The starting design is a 90-residue helical minibinder, modelled against a DNA-binding transcriptional regulator from Bacillota with an XRE-family helix-turn-helix domain. Every structure and every effect on binding described here is computed, not measured.

Target sequence: MSYDYSLIGKRIRQAREERELTQEVVAEMLDVSNAYISKIERGKTAISLERLSQLCVVLEESPEYILSGTNSSTKDYLRHEIVEMLERCSPEKIKLILQIIKPIVDYGENEK

Starting binder sequence: SNYSPAVRRLLDVIRRLYDAFIDSLGRGEEFSELTLALSLVEIIAEFEAATPAERAEMDRVLSSPGQAAYLRRAMEEFRRAFEAARRRAQ

Structure prediction before any mutation:
Amino acid sequence: MSYDYSLIGKRIRQAREERELTQEVVAEMLDVSNAYISKIERGKTAISLERLSQLCVVLEESPEYILSGTNSSTKDYLRHEIVEMLERCSPEKIKLILQIIKPIVDYGENEK
Amino acid sequence: SNYSPAVRRLLDVIRRLYDAFIDSLGRGEEFSELTLALSLVEIIAEFEAATPAERAEMDRVLSSPGQAAYLRRAMEEFRRAFEAARRRAQ
Repeated sequence: MSYDYSLIGKRIRQAREERELTQEVVAEMLDVSNAYISKIERGKTAISLERLSQLCVVLEESPEYILSGTNSSTKDYLRHEIVEMLERCSPEKIKLILQIIKPIVDYGENEK
Repeated sequence: SNYSPAVRRLLDVIRRLYDAFIDSLGRGEEFSELTLALSLVEIIAEFEAATPAERAEMDRVLSSPGQAAYLRRAMEEFRRAFEAARRRAQ
């Protein structure tokens, strides 16, 4: 595992403790097991970006802060997560996603 | 708005994504990969949660000429404001 999930897990634990929430309460709010939350906080399980986003809503924290740190590892993690999300998408979903992002891509290429 | 709650949520995510992109251009910064990834998580979640009727509505709205014009207009409006800001800085 090349990404530092221990640092991410430590920050998640700190955010949870600052909100005075137990692992059990967070697990119930996300409909996951207590063991899953414990593994995430100890860096024993890779956290998906989808789960991180859900956690950050519950913990009232920003994904930017949780993921801040080593720049190259963060970019590799994000690119991997984007690719996995798109690989799970049907051709119809990919077409709609491309429609959404095309103006951003086209605008950058038209600026000189 | 005459759109269903599901379509309104989708359009809100898209608007926030475009606003963030336009803001990064105004600051002369590279657009954040994290912002894009998080927006994709939300967009995909809305597609997956949608009923067949809501999905058909999303398809119609995103494919409509008015929505395409809205997106182009937002980009042109920012381009104009960006050029004006750049001239003032020089």

The binder's helix 2 lays L34, A37, L38, L40, V41 and I44 along a largely hydrophobic stretch of the target that includes L49, P63, L78, I82 and M85. Helix 1 covers the target's I100, P103, I104 and Y107, while helices 3 and 4 reach target L96 and Y107, respectively. Salt bridges join binder E33 to target R79, binder E48 to target K93, and binder R79 to target E111. Each mutant is made from the best design so far, initially this one, and compared with it. All edits are in the binder.

The first mutant combines L17H and V41I. In helix 1, L17 rests on target I104, and in helix 2, V41 meets target L49, E50 and M85. Following these edits, the target is predicted to be bound far more weakly. No reliable bound structure emerges. A polar histidine may suit the target's isoleucine poorly, or the extra carbon at position 41 may not fit.

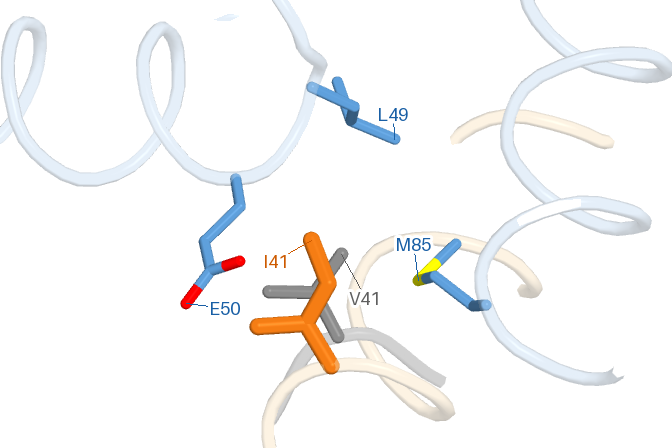
V41I beside target L49, E50 and M85, with the old side chain gray, the new one orange and target residues blue. Throughout, dashed lines are the polar contacts of just the one model drawn; the discussion ignores those that don't recur across predictions.

L36K and L38F both lie in helix 2, where L36 grazes target I101 and L38 sits against target L49 and P63. Here the edits sharply lower predicted binding. The binder's placement becomes uncertain, perhaps because of a charge near nonpolar surface, a rigid ring replacing leucine, or both.

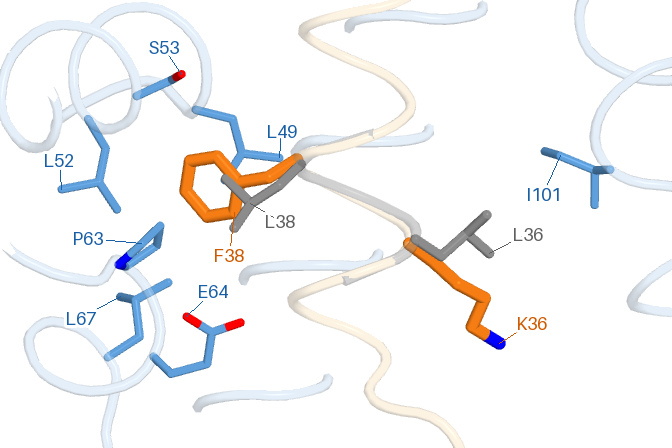
L38F and L36K, with target L49, P63 and I101.

I14A, L17R and Y18W alter helix 1. I14 touches target I100, L17 touches target I104, and Y18 covers both of those and target P103 while hydrogen bonding to the backbone of target I100. The combination weakens computed binding. New contacts cannot be assigned, but lost bulk, an added charge and the missing tyrosine hydroxyl are all plausible costs.

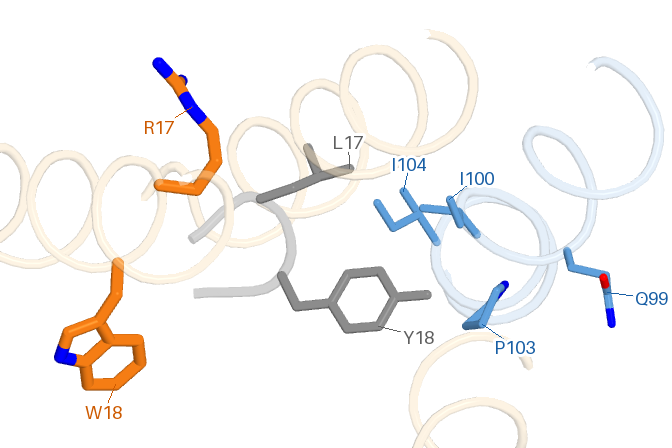
Y18W and L17R laid onto the earlier design's pose, near target I100, P103 and I104.

The next mutant carries F21H, I43E and S63K, in helices 1, 2 and 3. F21 lies on target I104 and Y107, I43 lies on target I100, and S63 only brushes target Q99. The predicted change in binding is a large decrease. The model settles on no convincing complex. Burying glutamate against a hydrophobic side chain is generally costly, though the other edits may contribute.

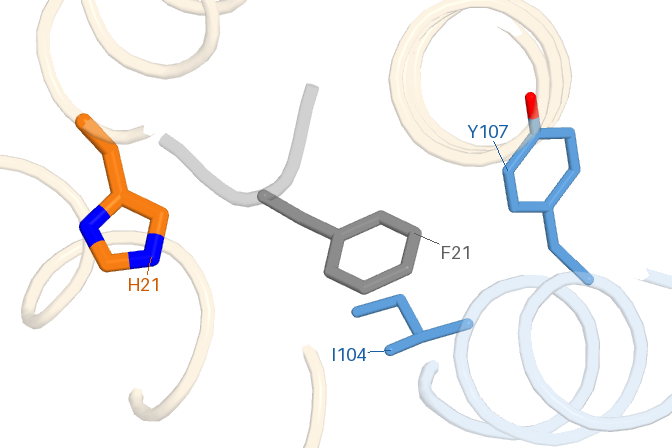
F21H superimposed on the earlier design's pose, with target I104 and Y107.

L34R and L40M replace helix 2 leucines, the former touching target E64 and L78, the latter target I82. Of the two designs, the best so far and this mutant, the better predicted binder is by far the existing one. Although arginine could in principle pair with target E64, no trustworthy structure supports that. The leucines' nonpolar packing may matter more.

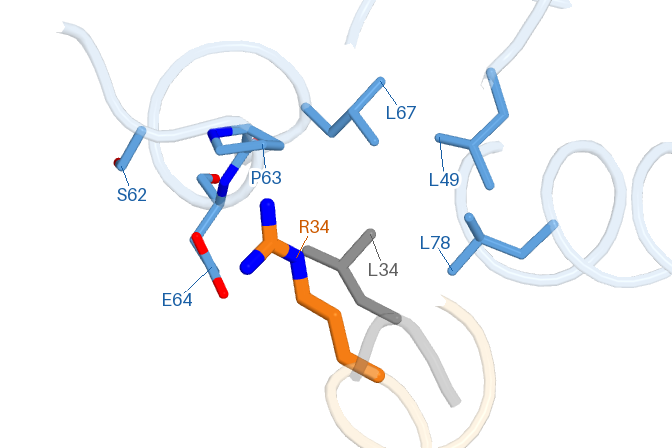
L34R laid onto the earlier design's pose, among target P63, E64, L67 and L78.

Y18L, F21Q and L38W change the helix 1 aromatics covering target I100, P103, I104 and Y107, along with the leucine on target L49 and P63. Should these edits be adopted, the target is expected to be held far more weakly. The bound arrangement is unresolved, but the mutant may leave gaps under helix 1 while crowding helix 2.

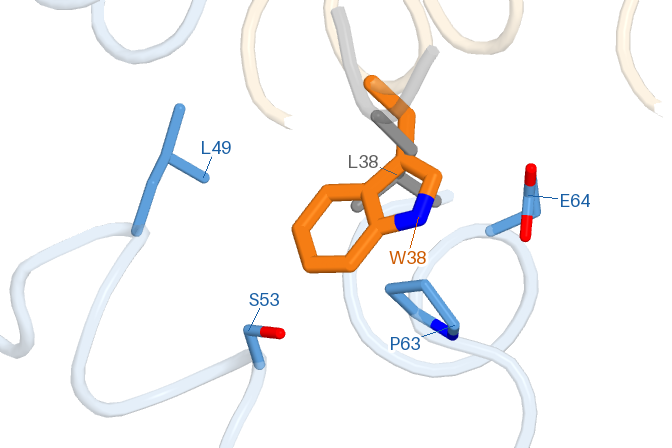
L38W with target L49, S53, P63 and E64.

L34E and L38Q put polar groups where leucines meet target E64 and L78, and target L49 and P63, respectively. With these edits, the target is predicted to be bound much less well. No dependable contacts can be read. Both edits remove hydrophobic surface, and the new glutamate might also repel target E64.

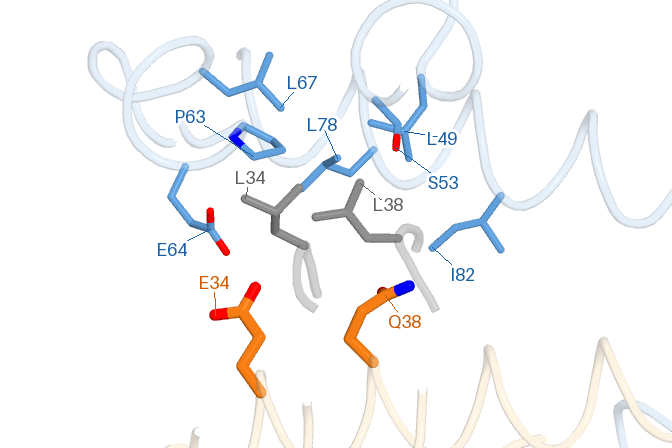
L34E and L38Q overlaid on the earlier design's pose, with target L49, P63, E64 and L78.

F21M, L38S and R79T come together. F21 contacts target I104 and Y107, L38 contacts target L49 and P63, and the binder's R79, in helix 4, leans on target Y107 and pairs with target E111. Here modelled binding falls steeply. The docking is uncertain, and the loss of an aromatic ring, a leucine's bulk or a salt bridge could each play a part.

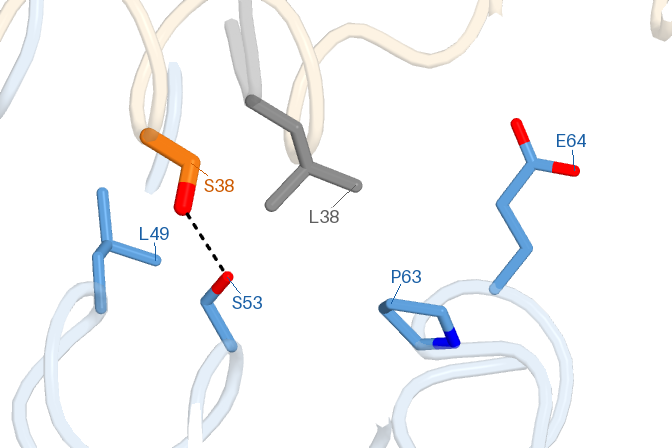
L38S with target L49, S53, P63 and E64.

I14F alone enlarges the helix 1 residue that rests on target I100. This edit greatly weakens predicted binding. The binder can no longer be placed with confidence. Since phenylalanine is also hydrophobic, the likely trouble is size or shape.

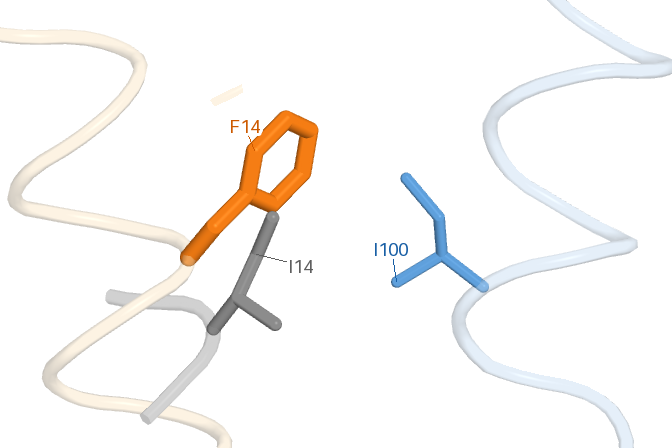
I14F next to target I100.

A37L lengthens a small helix 2 side chain that sits against target I82. The computed effect on binding is a decrease. There is no reliable structure to inspect, but alanine probably allows a close approach that leucine obstructs. The starting design remains the best so far.

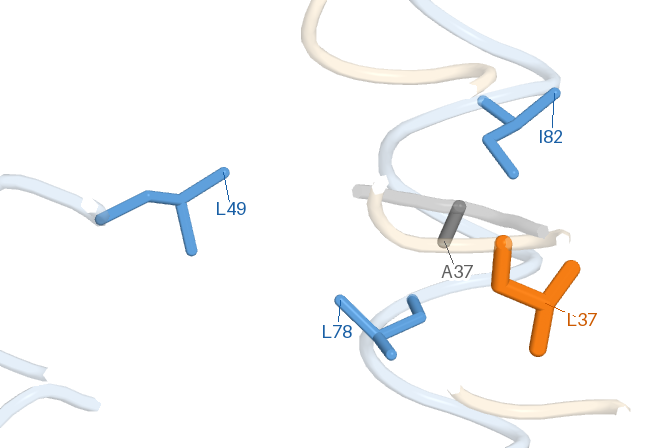
A37L with target L49, L78 and I82.

E33L replaces the helix 2 glutamate that forms a salt bridge with target R79. Between the best design so far and this mutant, the prediction favors the mutant by a wide margin. L33 gives up the salt bridge and settles against target L78 and I82. Elsewhere, binder L40 gains contact with target M85, and binder R55 no longer sits near the like charge of target K93. Extending the hydrophobic face of helix 2 is probably worth more than an ion pair that competes with water. E33L is carried forward.

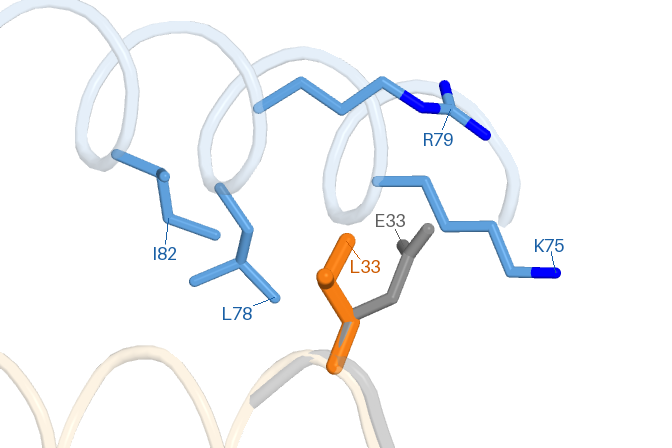
E33L with target K75, L78, R79 and I82.

E30W changes a loop residue that skims target K75, and its partner L38S shortens the leucine on target L49 and P63. Should both be adopted, the predicted hold on the target is far weaker. W30 reaches target L67, S68, T74 and K75, and binder E29 pairs with target K75 and R79. However, S38 hardly reaches target L49, and binder F21, F31 and L33 lose contact with target Y107, I104 and I82, respectively. The gains around the loop apparently cannot repay the lost packing.

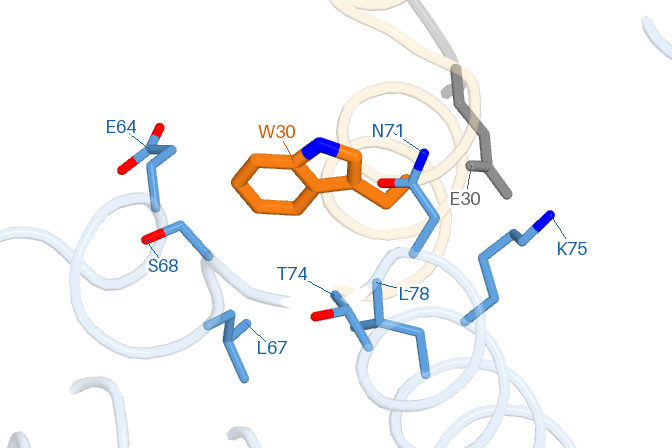
E30W with target L67, S68, T74 and K75, the old binder laid onto the new pose.

F21Y adds a hydroxyl to the helix 1 ring lying on target I104 and Y107. Following this edit, the target is predicted to be bound about as well as before. Y21 keeps the same partners, suggesting that the ring does the work and the hydroxyl adds little. The best design so far keeps F21.

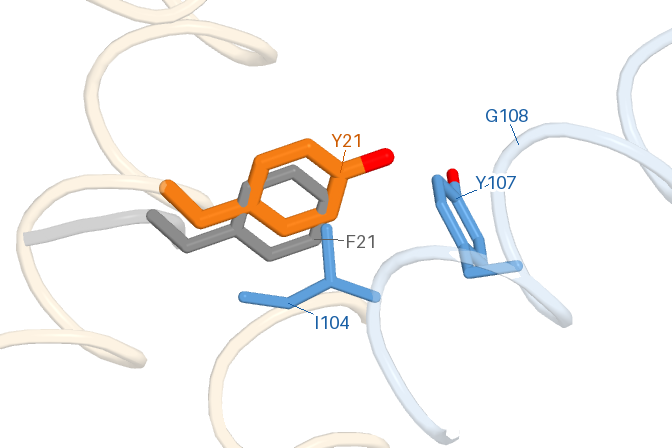
F21Y with target I104, Y107 and G108.

I14L reshapes the side chain on target I100, while L33N puts an amide in place of the leucine on target L78 and I82. Here the edits greatly lower computed binding. No clear binding mode remains. Asparagine would be a poor substitute on that hydrophobic patch, although the altered branching at position 14 may also cost something.

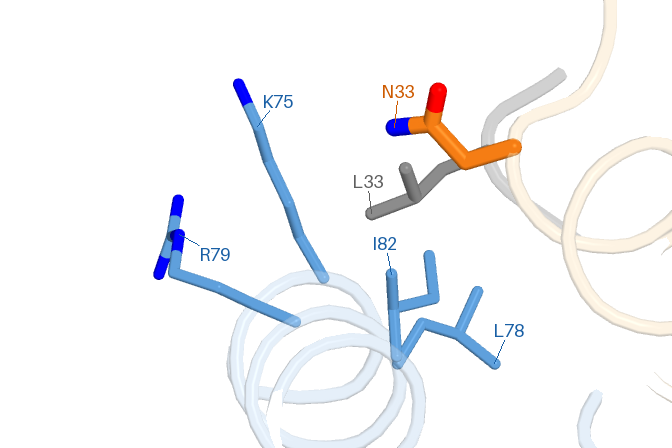
L33N with target K75, L78, R79 and I82.

V41L lengthens a helix 2 residue that, in the best design so far, touches target L49 and M85. The edit weakens predicted binding. L41 keeps both partners and adds target E50, while neighboring binder L40 loses target M85. A small shift in packing is possible, but the contacts do not clearly explain the result.

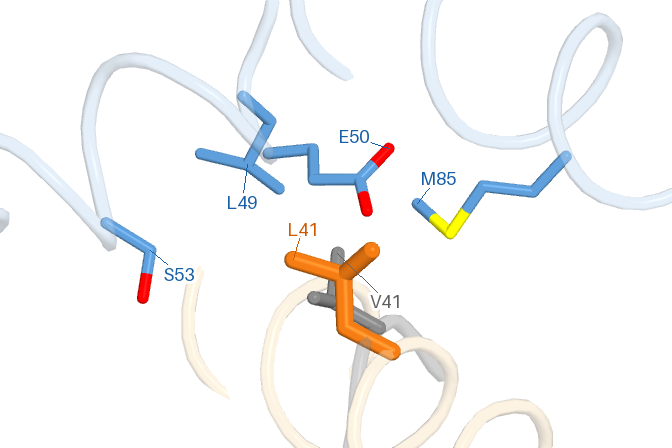
V41L with target L49, E50, S53 and M85.

E48D shortens the helix 2 acid paired with target K93, and L71Q changes a helix 4 residue with no steady target contact. The predicted change in binding is an increase. D48 preserves the salt bridge, while Q71 hydrogen bonds to the backbone of target Q99 and rests on target P103. Binder Y18, L40 and F78 gain contact with target P103, I97 and I104, respectively, as binder F31 leaves target I104 and binder F47 leaves target L96. The glutamine may anchor helix 4, but neither edit is tested alone. Both are carried forward.

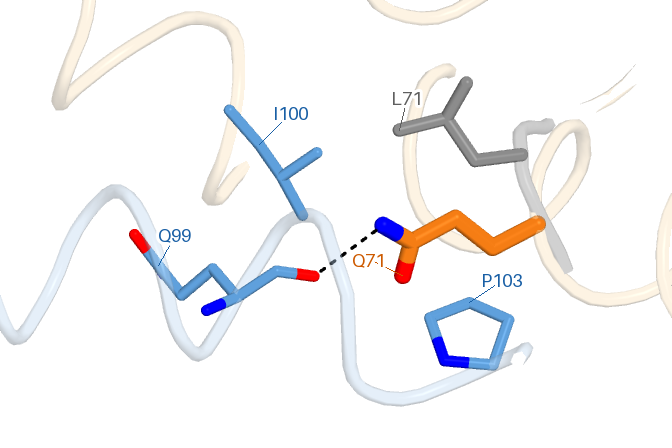
L71Q with target Q99, I100 and P103.

F21Y now appears with F82K. F21 still lies on target I104 and Y107, and F82, in helix 4, only just reaches target Y107 and E111. Of this mutant and the best design so far, neither is clearly the better predicted binder. Y21 retains the ring's contacts and K82 lies against target Y107, so both seem to be tolerated without adding much. Neither edit is kept.

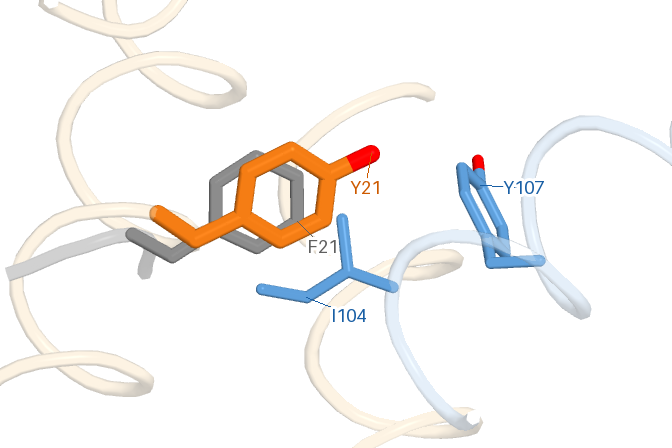
F21Y beside target I104 and Y107.

L36F, V41L and F82H span helices 2 and 4. L36 grazes target I101, V41 now meets target L49, E50 and M85, and F82 lightly touches target Y107 and E111. Should these edits be adopted, the target is expected to be held more tightly. F36 bridges target I82 and I101, and H82 both contacts target Y107 and hydrogen bonds to it. L41 keeps valine's partners, while binder L40 loses target I97. Because V41L alone lowers predicted binding in an earlier background, the new rings are the likelier source of the gain, though their effects are not separated. All three edits are kept.

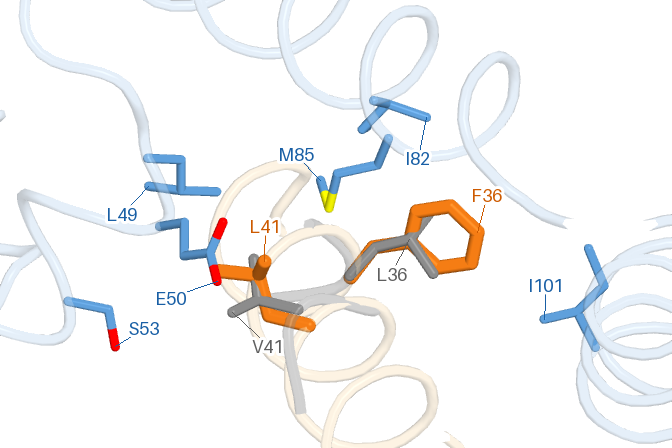
V41L and L36F with target L49, E50, I82, M85 and I101.

The best design overall carries E33L, L36F, V41L, E48D, L71Q and F82H. Its interface is modelled with confidence, and it is predicted to bind far better than the starting design.

Final binder sequence: SNYSPAVRRLLDVIRRLYDAFIDSLGRGEEFSLLTFALSLLEIIAEFDAATPAERAEMDRVLSSPGQAAYQRRAMEEFRRAHEAARRRAQ

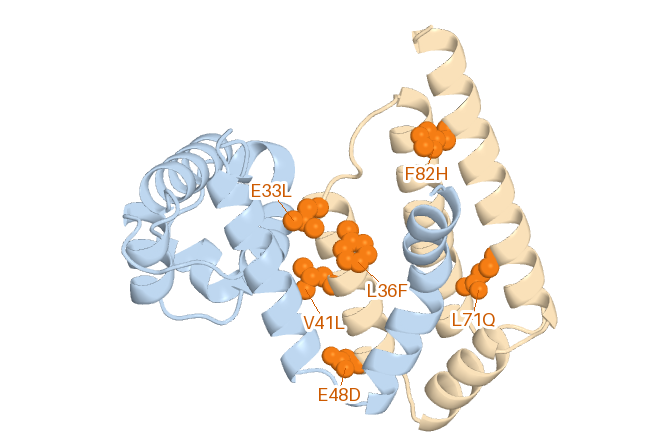
The whole final complex, with the target pale blue, the binder pale orange and side chains that differ from the start as orange spheres.

Against this target, the predictions favor a continuous hydrophobic face on binder helix 2. That means leucines at 33, 34 and 38 to cover target L49, P63, L78 and I82, a small residue at 37, and aliphatic side chains at 40, 41, 43 and 44. Leucine in place of glutamate at 33 is the clearest single gain. On helix 1, they favor keeping I14 and L17, with Y18 and either phenylalanine or tyrosine at 21, over target I100, P103, I104 and Y107.

Around this core, the favored design places polar groups where they have specific partners: an acid at 48 for target K93, glutamine at 71 for the backbone of target Q99, and histidine at 82 for target Y107. These choices, like phenylalanine at 36, are supported only in combination. The predictions disfavor phenylalanine at 14, leucine at 37, V41L on its own, and combinations that replace L38 or put polar or charged side chains into the hydrophobic core of the interface.